The target is an antibiotic biosynthesis monooxygenase from Vibrio, possibly one domain of it: MTTLYVTAGLVLSSERPRQEVLAAMRQLTQATLTEPGCVSFEFLAHHADPSRFTLWERWDSEAALDAHYHKAHTRAYLSQGWTRIESLHKHYSLTSPEA

The starting binder is an antibody Fv: VH: EVKLLESGGGLVKPGGSLKLSCTASGINIGYIELSWVRQIPEKRLEWVASIERSGKTHYPDSVAGRFTISRDNVRNILYLQMSSLRSEDTALYYCARLGVNNYWGQGTLVTVSS VL: DIVMTQAAFSNPVTLGTSASISCRSTKSLTISPGLAFLYWYLQKPGQSPQLLIYQLFFLASGVPNRFSSSGSGTDFTLRISRVEAEDVGVYYCAQDQFFLVTFGGGTKLEIK

Modelled complex:
């Protein structure tokens, strides 16, 4: 079992007030942290650009991450267009024996 | 109701300049990413500029250094300043919001010809 | 730049049957299983383009569920079940990875 690390670069893409977008982010975070295999899930705002965020994630497996993309709360967030995915990278830890 | 209306197209000689405008209503352009996309009739679409909510701009190599996207958030107008125009810049130019909640204008025709 | 490639014409289809339109990219567009930096647009005759599908999976507002998209990596397919007369037009795939947008050359859907 290898912890999967995920970083997503996000750009604010909704014309709605920023506070509504932040509320959507909090709602997604709360729901996602209850998922089997979610180790961590956190939106981080960029210091230099308040329209940009990094979503920092850890999952027990790729299967857990795949299940996350099928959850109703995840699809609801993505379908609303609150943020646009600029980049997404999957990582494994360099301290993991599977490296 | 969101509307995007392009203007400023016309005939211009090679090497010339032209400034396109896109007047927006029903949306505040300061809160969204907007783009210019051009099309030769019945030919491919080509993205030529974007401006992010933050004001950061992006261009493909084909127009970089010749085209400048800008906006006036008070008047709610998006601009495309085109310079050093070439015959291959002849196209219908759309103002658009790409992706989710997309909106497109009807386009303004730019013809570059001697 | 990521180049998007489409055939210029689809095989003509009979109304009420299915159509498929292919798109290929020069670099992987995969975000995760079932998601990609891939978009589908339709331009009907005499109209501006309109978004059909974003991020490979999601239908744009007002788009019927007989439109769907699949694929991964560099190979993608738009499927239209029960083709209707108003589906005539040119279909473009597009990608927006790294804030560099590129469109495919478009595929004209023909009804026979």
């Amino acid at each position: 079992m290898t912890t999967l690390y995920v970083t997503a670069g996000l750009v604010l893409s909704s014309e709605r007030p920023r506070q509504e977008v932040l509320a959507a982010m909090r709602q997604l975070t709360q729901a996602t942290l209850t998922e089997p295999g979610c180790v961590s899930f956190e939106f981080l705002a960029h210091h230099a650009d308040p329209s940009r965020f990094t979503l920092w994630e850890r999952w027990d497996s790729e299967a857990a991450l795949d299940a996350h993309y099928h959850k109703a709360h995840t699809r609801a967030y993505l379908s609303q267009g609150w943020t646009r995915i600029e980049s997404l990278h999957k990582h494994y830890s360099l301290t993991s024996p599977e490296a | 109701e969101v509307k995007l209306l392009e203007s400023g197209g016309g005939l211009v000689k090679p090497g010339g300049s032209l400034k396109l405008s896109c007047t927006a209503s029903g949306i505040n352009i300061g809160y969204i990413e907007l783009s210019w996309v051009r099309q030769i009739p019945e030919k491919r679409l080509e993205w030529v500029a974007s401006i992010e909510r933050s004001g950061k701009t992006h261009y493909p190599d084909s127009v970089a250094g010749r085209f400048t996207i800008s906006r006036d958030n008070v008047r709610n107008i998006l601009y495309l300043q085109m310079s050093s125009l070439r015959s291959e810049d002849t196209a219908l130019y759309y103002c658009a919001r790409l992706g989710v909640n997309n909106y497109w204008g009807q386009g303004t025709l730019v013809t570059v010809s001697s | 730049d990521i180049v998007m490639t489409q055939a210029a014409f689809s095989n003509p289809v009979t109304l009420g049957t299915s159509a498929s339109i292919s798109c290929r990219s020069t670099k992987s567009l995969t975000i995760s299983p079932g998601l990609a930096f891939l978009y589908w647009y339709l331009q009907k005759p005499g109209q501006s383009p309109q978004l059909l599908i974003y991020q490979l999976f999601f239908l744009a507002s007002g788009v019927p569920n007989r439109f769907s998209s699949s694929g991964s990596g560099t190979d993608f397919t738009l499927r239209i079940s029960r083709v209707e007369a108003e589906d005539v037009g040119v279909y473009y795939c597009a990608q927006d990875q790294f804030f560099l947008v590129t469109f495919g050359g478009g595929t004209k859907l023909e009804i026979k």

The site includes a loop carrying Ser13 and Glu15, a helical surface running from Asp66 to Gln80, and a strand bearing Arg84, Ile85 and Leu88. Unprefixed residues belong to the target, while H: and L: mark the binder's heavy and light chains, each numbered sequentially. All structures and binding outcomes here are computed, and none is measured.

What happens when H:Y31K and L:F37L are made together? H:Tyr31 in CDR-H1 rests against Glu15, and L:Phe37 in CDR-L1 against Ile85. The pair is predicted to bind worse than the start. The lysine finds no steady partner, the leucine only grazes Ile85, and L:Phe57 leaves Arg75. Thinner packing may be the cause, though neither swap is tested alone.

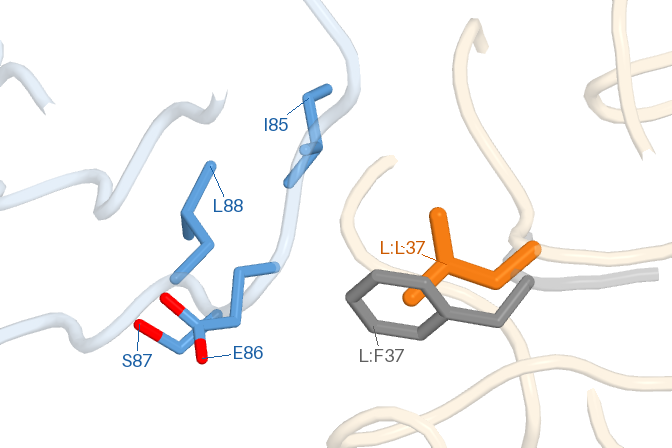
L:F37L is shown near Ile85 and Leu88, with the old side chain gray, the new one orange and target residues blue. These views use one predicted model apiece and draw its polar contacts as dashes; the text counts only contacts that most of the models share.

How does the starting design respond to H:R97G with L:F58L? H:Arg97 in CDR-H3 hydrogen-bonds to the Ser13 backbone and forms a salt bridge with Glu15; L:Phe58 in CDR-L2 lies against Arg75, Leu78 and Ser79. Predicted binding is weaker. Glycine has no side chain to replace the arginine's bonds, and the leucine reaches only Leu78. Either loss could matter.

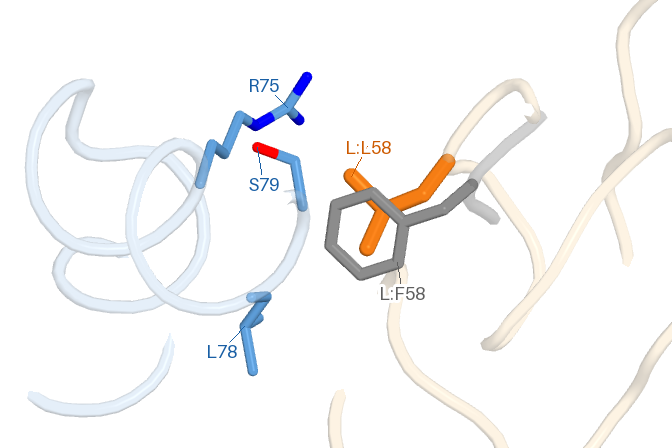
L:F58L is shown with Arg75, Leu78 and Ser79.

What if H:Y31K is paired with L:G34S instead? H:Tyr31 contacts Glu15, while L:Gly34 in CDR-L1 has no steady partner. The modelled interaction gets stronger, making this the current lead. The lysine now lies against Glu15, and the serine hydrogen-bonds to His70 and, through both side chain and backbone, to Asp66. L:Ile31 also gains a backbone bond to Lys90. Since H:Y31K appeared in a weaker pair too, the serine is the likelier contributor.

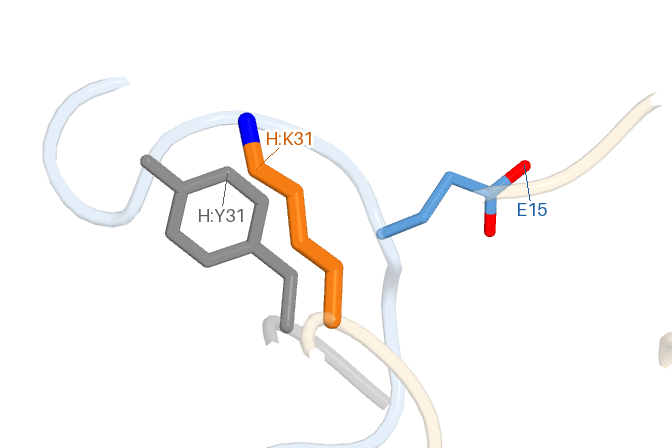
H:Y31K is shown beside Glu15.

How does this lead take L:F37L with L:Q97N? L:Phe37 sits against Ile85 and Leu88, and L:Gln97 in CDR-L3 brushes Glu86. The combination is expected to enhance affinity and becomes the current lead. The leucine keeps Ile85, and the asparagine skims Ile85 and Glu86. Elsewhere, H:Glu33 and H:Arg97 gain hydrogen bonds to Ser13, and the H:Leu98 backbone bonds to Arg84. Smaller side chains may let the heavy chain settle, although the first step shows that L:F37L is no guarantee.

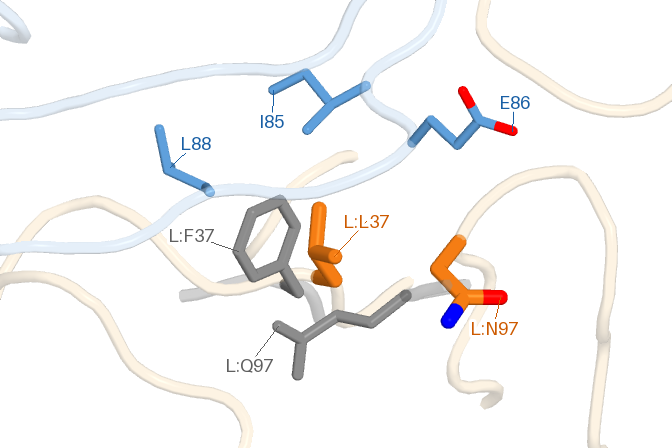
L:F37L and L:Q97N are shown with Ile85, Glu86 and Leu88.

What comes of H:R97K and L:S34E? H:Arg97 holds Ser13 and Glu15, while L:Ser34 bonds to Asp66 and His70. These swaps are predicted to diminish binding. The lysine keeps Ser13 but loses the Glu15 salt bridge and sits near the positive Arg84. The glutamate still bonds to His70, yet brings a negative charge close to Asp66. Repulsion is plausible at both places.

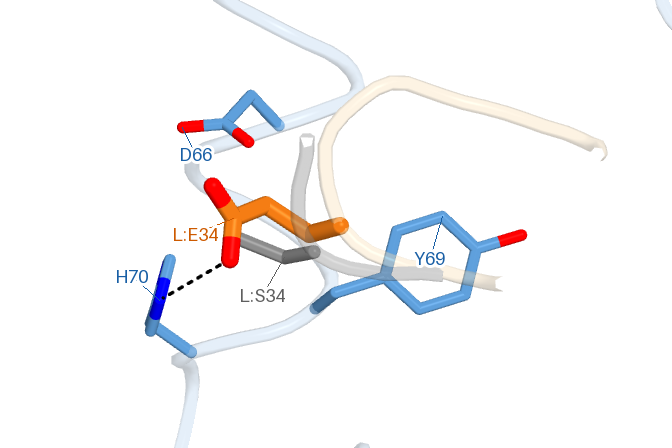
L:S34E is shown with Asp66, Tyr69 and His70.

And H:N101P with L:S34A? H:Asn101 in CDR-H3 bonds to the Gln80 backbone, and L:Ser34 to Asp66 and His70. Predicted binding is about the same, so the lead stays. Proline merely brushes Glu15, while alanine nestles against Tyr69 and His70 and makes a backbone bond to Arg75. New contacts may offset the lost ones, suggesting that the serine's hydroxyl is not indispensable.

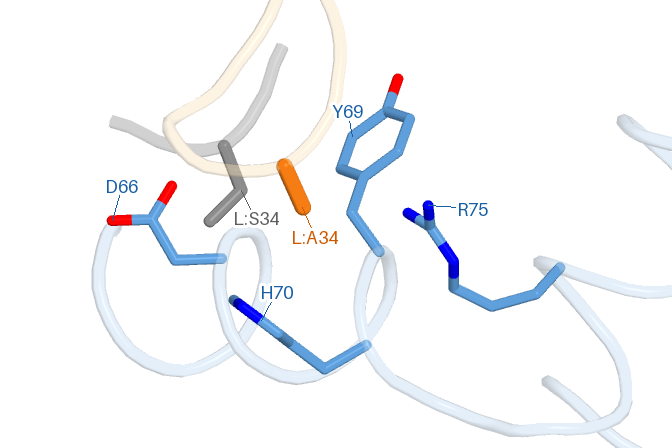
L:S34A is shown with Asp66, Tyr69, His70 and Arg75.

What do H:G99P and L:D96A do around Arg84? H:Gly99 in CDR-H3 lightly touches this arginine, and L:Asp96 in CDR-L3 forms a salt bridge with it. The design is predicted to bind far worse. It cannot be placed on the target with confidence, so its contacts are unknown. Alanine removes a complementary charge and proline restricts the backbone; either might be responsible.

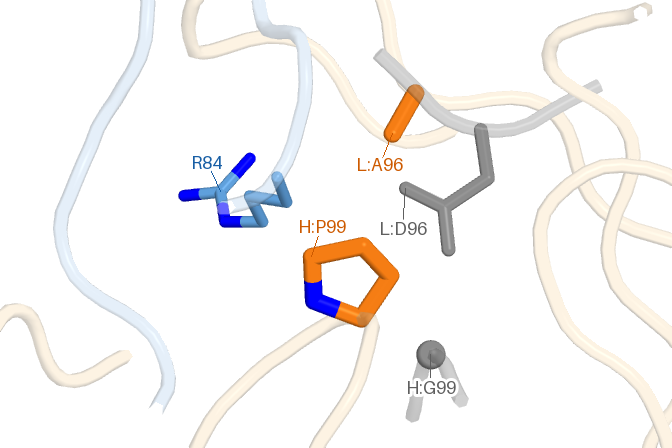
L:D96A and H:G99P are shown with Arg84.

Where do L:L37R and L:Y54M take the design? L:Leu37 contacts Ile85, while the framework residue L:Tyr54 lies on Leu78 and bonds to the Ser79 backbone. The modelled interaction gets much weaker. Arginine only grazes Ile85 and Leu88, and methionine scarcely reaches Ser79. A charge probably suits that hydrophobic patch poorly, and methionine lacks tyrosine's ring and hydroxyl.

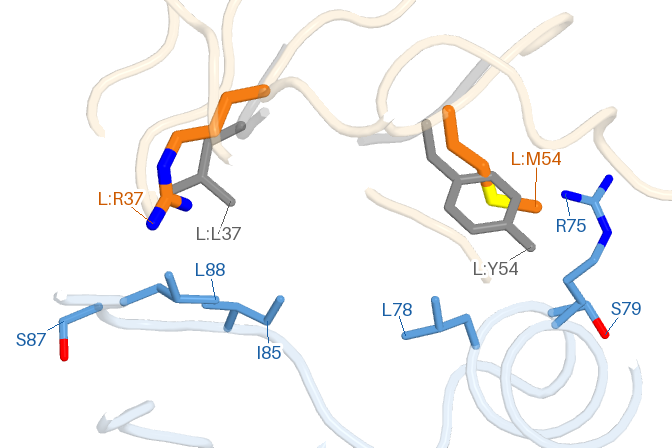
L:Y54M and L:L37R are shown with Leu78, Ser79, Ile85 and Leu88.

What follows from L:S34L plus L:F57H? L:Ser34 bonds to Asp66 and His70, and L:Phe57 in CDR-L2 also leans on His70. Together they are expected to reduce affinity sharply. The binder shifts, leaving the leucine against Tyr69 and the histidine without a steady partner. Leucine may be too bulky for a spot that accepts serine or alanine, and histidine may be too polar to replace phenylalanine.

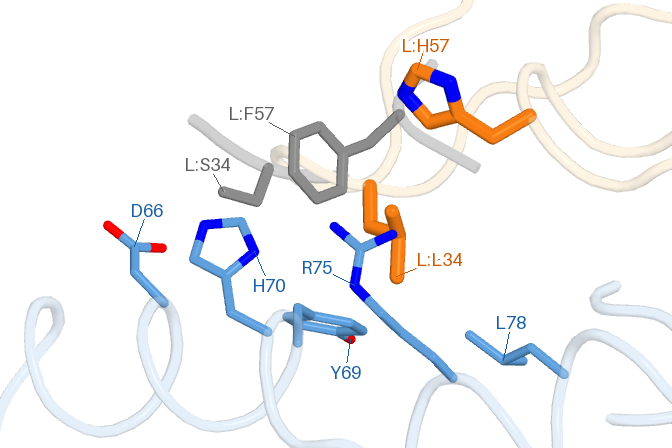
L:S34L and L:F57H are shown with Asp66, Tyr69 and His70.

How do L:F58L and L:F99R fare? L:Phe58 covers Arg75 and Leu78, and L:Phe99 in CDR-L3 rests on Glu86. Predicted affinity is essentially unchanged, and neither swap is kept. Leucine preserves both contacts, while arginine finds no lasting partner despite its opposite charge to Glu86. A new salt bridge from H:Glu52 to Arg84 may offset lost bonds to Ser13. Neither ring seems essential here, which hints that H:R97G was the costlier swap in the second step.

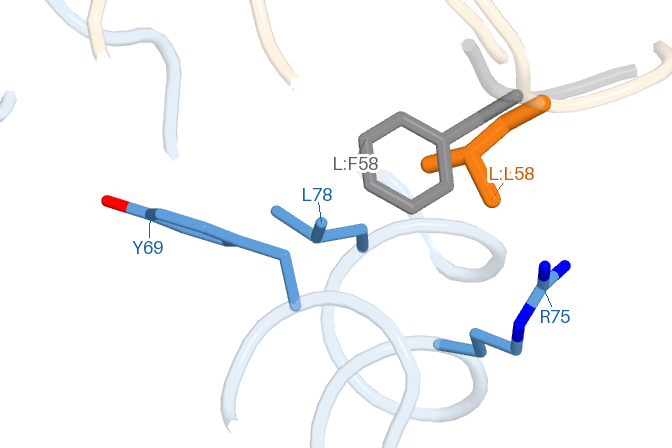
L:F58L is shown with Tyr69, Arg75 and Leu78.

What about valines, through H:E33V and L:S32V? H:Glu33 in CDR-H1 bonds to Ser13 and pairs with Arg84; L:Ser32 in CDR-L1 bonds to Asp66 and touches Tyr69. Predicted binding is far weaker. H:Val33 makes no steady contact, and L:Val32 lies against Leu65 and Tyr69 without the Asp66 bond. Nonpolar packing apparently cannot repay the loss of these polar partners.

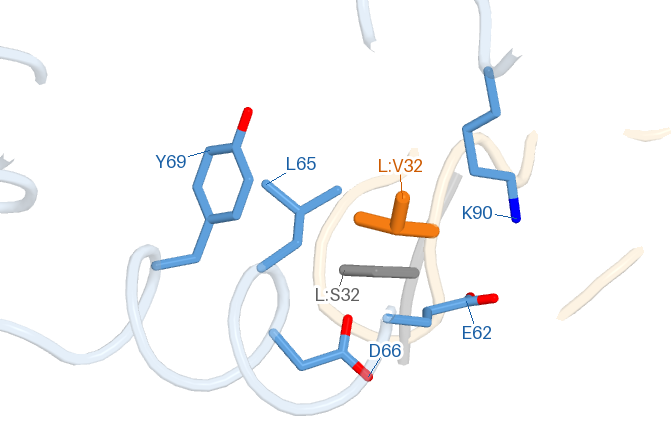
L:S32V is shown with Leu65, Asp66 and Tyr69.

What is the effect of L:F57R with L:F98L? L:Phe57 contacts His70, and L:Phe98 in CDR-L3 spans Val11 and Arg84. This version is predicted to bind worse. The arginine hardly reaches His70, and the leucine keeps Val11 but lets go of Arg84. Both swaps shed packing, and an aromatic face may suit an arginine neighbor better than leucine does.

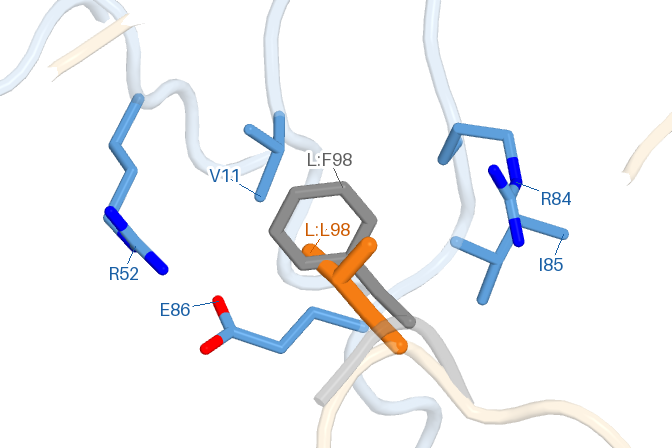
L:F98L is shown with Val11 and Arg84.

How does CDR-H3 respond to H:G99A and H:N101Y? H:Gly99 just touches Arg84, and H:Asn101 bonds to the Gln80 backbone. The pair is predicted to diminish binding greatly. Alanine presses on Arg84 and tyrosine bonds to the Gly81 backbone, but the H:Leu98 bond to Arg84 disappears, as do hydrogen bonds to Ser13. Added bulk may displace the loop. Both replacements of H:Gly99 accompany large predicted losses, though each comes with another swap.

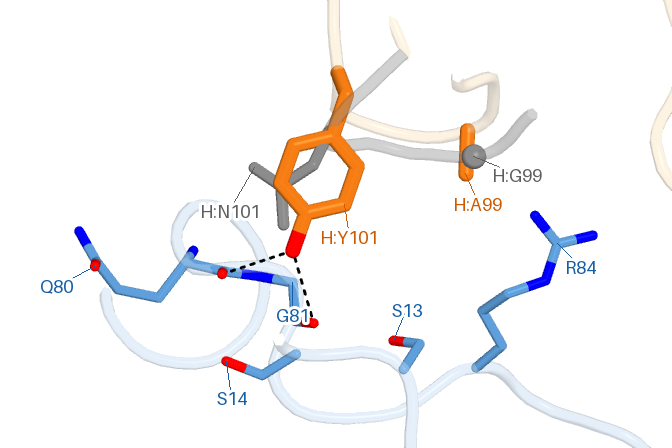
H:N101Y and H:G99A are shown with Gln80, Gly81 and Arg84.

What happens with H:N101K and L:T30S? H:Asn101 bonds to the Gln80 backbone, while L:Thr30 in CDR-L1 has no steady target contact. The swaps are predicted to boost binding, and this becomes the current lead. Lysine lies against Gln80 in place of the hydrogen bond, and serine remains out of contact. The contacts do not clearly explain the gain.

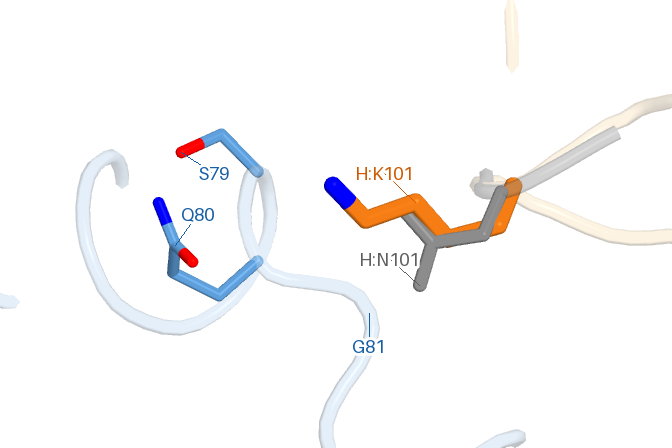
H:N101K is shown with Ser79, Gln80 and Gly81.

What do H:K56R and L:V101F bring? H:Lys56 in CDR-H2 sits near the like-charged Arg52, and L:Val101 in CDR-L3 has no steady partner. The modelled interaction becomes far weaker. Arginine gains a salt bridge with Glu86 but remains near Arg52, and phenylalanine brushes Arg84. Meanwhile CDR-L1 loses packing against Tyr69, Leu88 and Lys90. The larger side chains may disturb the fit by more than the salt bridge is worth.

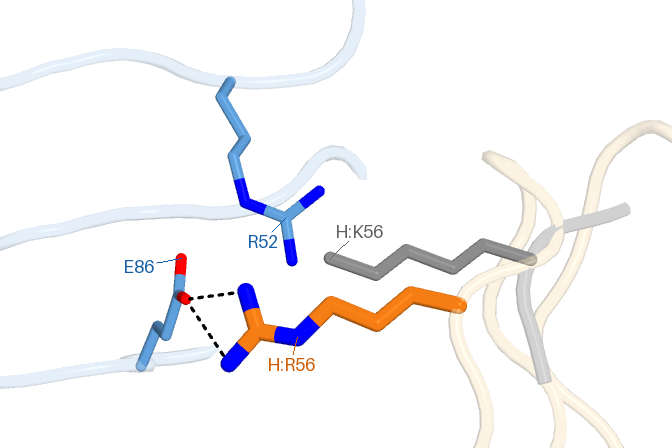
H:K56R is shown with Arg52 and Glu86.

How do L:L35Y and L:F57I compare with the lead? L:Leu35 in CDR-L1 lies against Tyr69 and Leu88, and L:Phe57 against His70. Predicted binding holds roughly level, so the lead stands. Tyrosine keeps only Tyr69, while isoleucine reaches both Tyr69 and His70. Given the histidine and arginine results, L:57 may need hydrophobic character more than a ring.

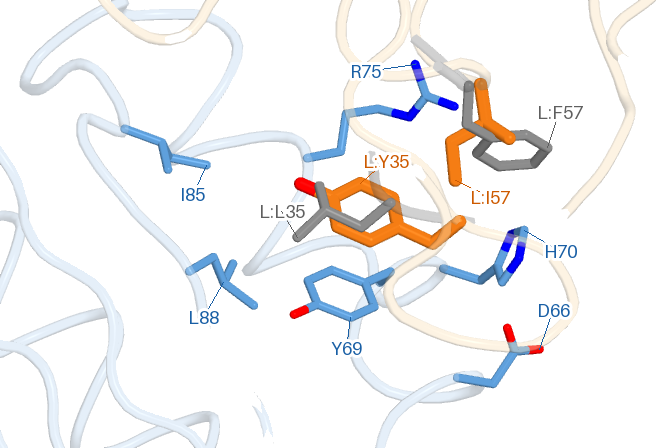
L:L35Y and L:F57I are shown with Tyr69, His70 and Leu88.

The best design overall carries H:Y31K, H:N101K, L:T30S, L:G34S, L:F37L and L:Q97N. Its modelled interface is confident, and it is predicted to bind far better than the start.

Its sequence is: VH: EVKLLESGGGLVKPGGSLKLSCTASGINIGKIELSWVRQIPEKRLEWVASIERSGKTHYPDSVAGRFTISRDNVRNILYLQMSSLRSEDTALYYCARLGVKNYWGQGTLVTVSS VL: DIVMTQAAFSNPVTLGTSASISCRSTKSLSISPSLALLYWYLQKPGQSPQLLIYQLFFLASGVPNRFSSSGSGTDFTLRISRVEAEDVGVYYCAQDNFFLVTFGGGTKLEIK

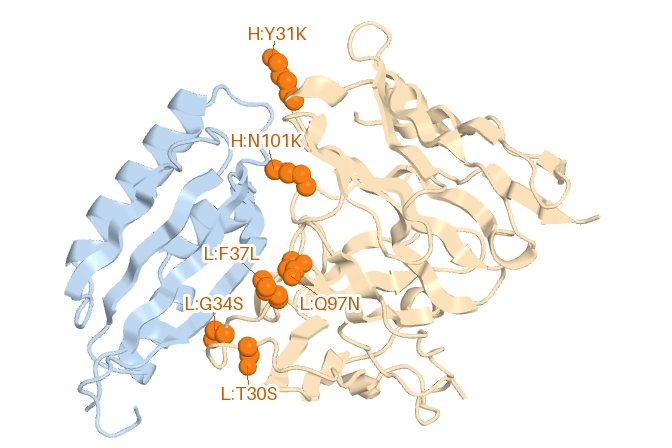
The whole final complex is shown with the target pale blue, the binder pale orange and the changed side chains as orange spheres.

So what does this target want from a binder? Because the swaps come in pairs, each preference is an inference. The predictions favor acidic side chains at H:33 and L:96 to meet Arg84, with phenylalanine at L:98 and glycine at H:99 alongside. They favor arginine at H:97 to hydrogen-bond with Ser13, even though its Glu15 salt bridge is absent from the best design. Lysines at H:31 and H:101 fit against Glu15 and Gln80.

Facing Asp66, Tyr69 and His70, the predictions favor serine at L:32 and a small residue at L:34. Hydrophobic side chains suit L:37 against Ile85, L:57 against His70 and L:58 against Leu78, with tyrosine retained at L:54. The changes to avoid are those that strip acidic partners from Arg84, put negative charge beside Asp66, place charge on Ile85, or add bulk at H:99 or beyond serine's size at L:34.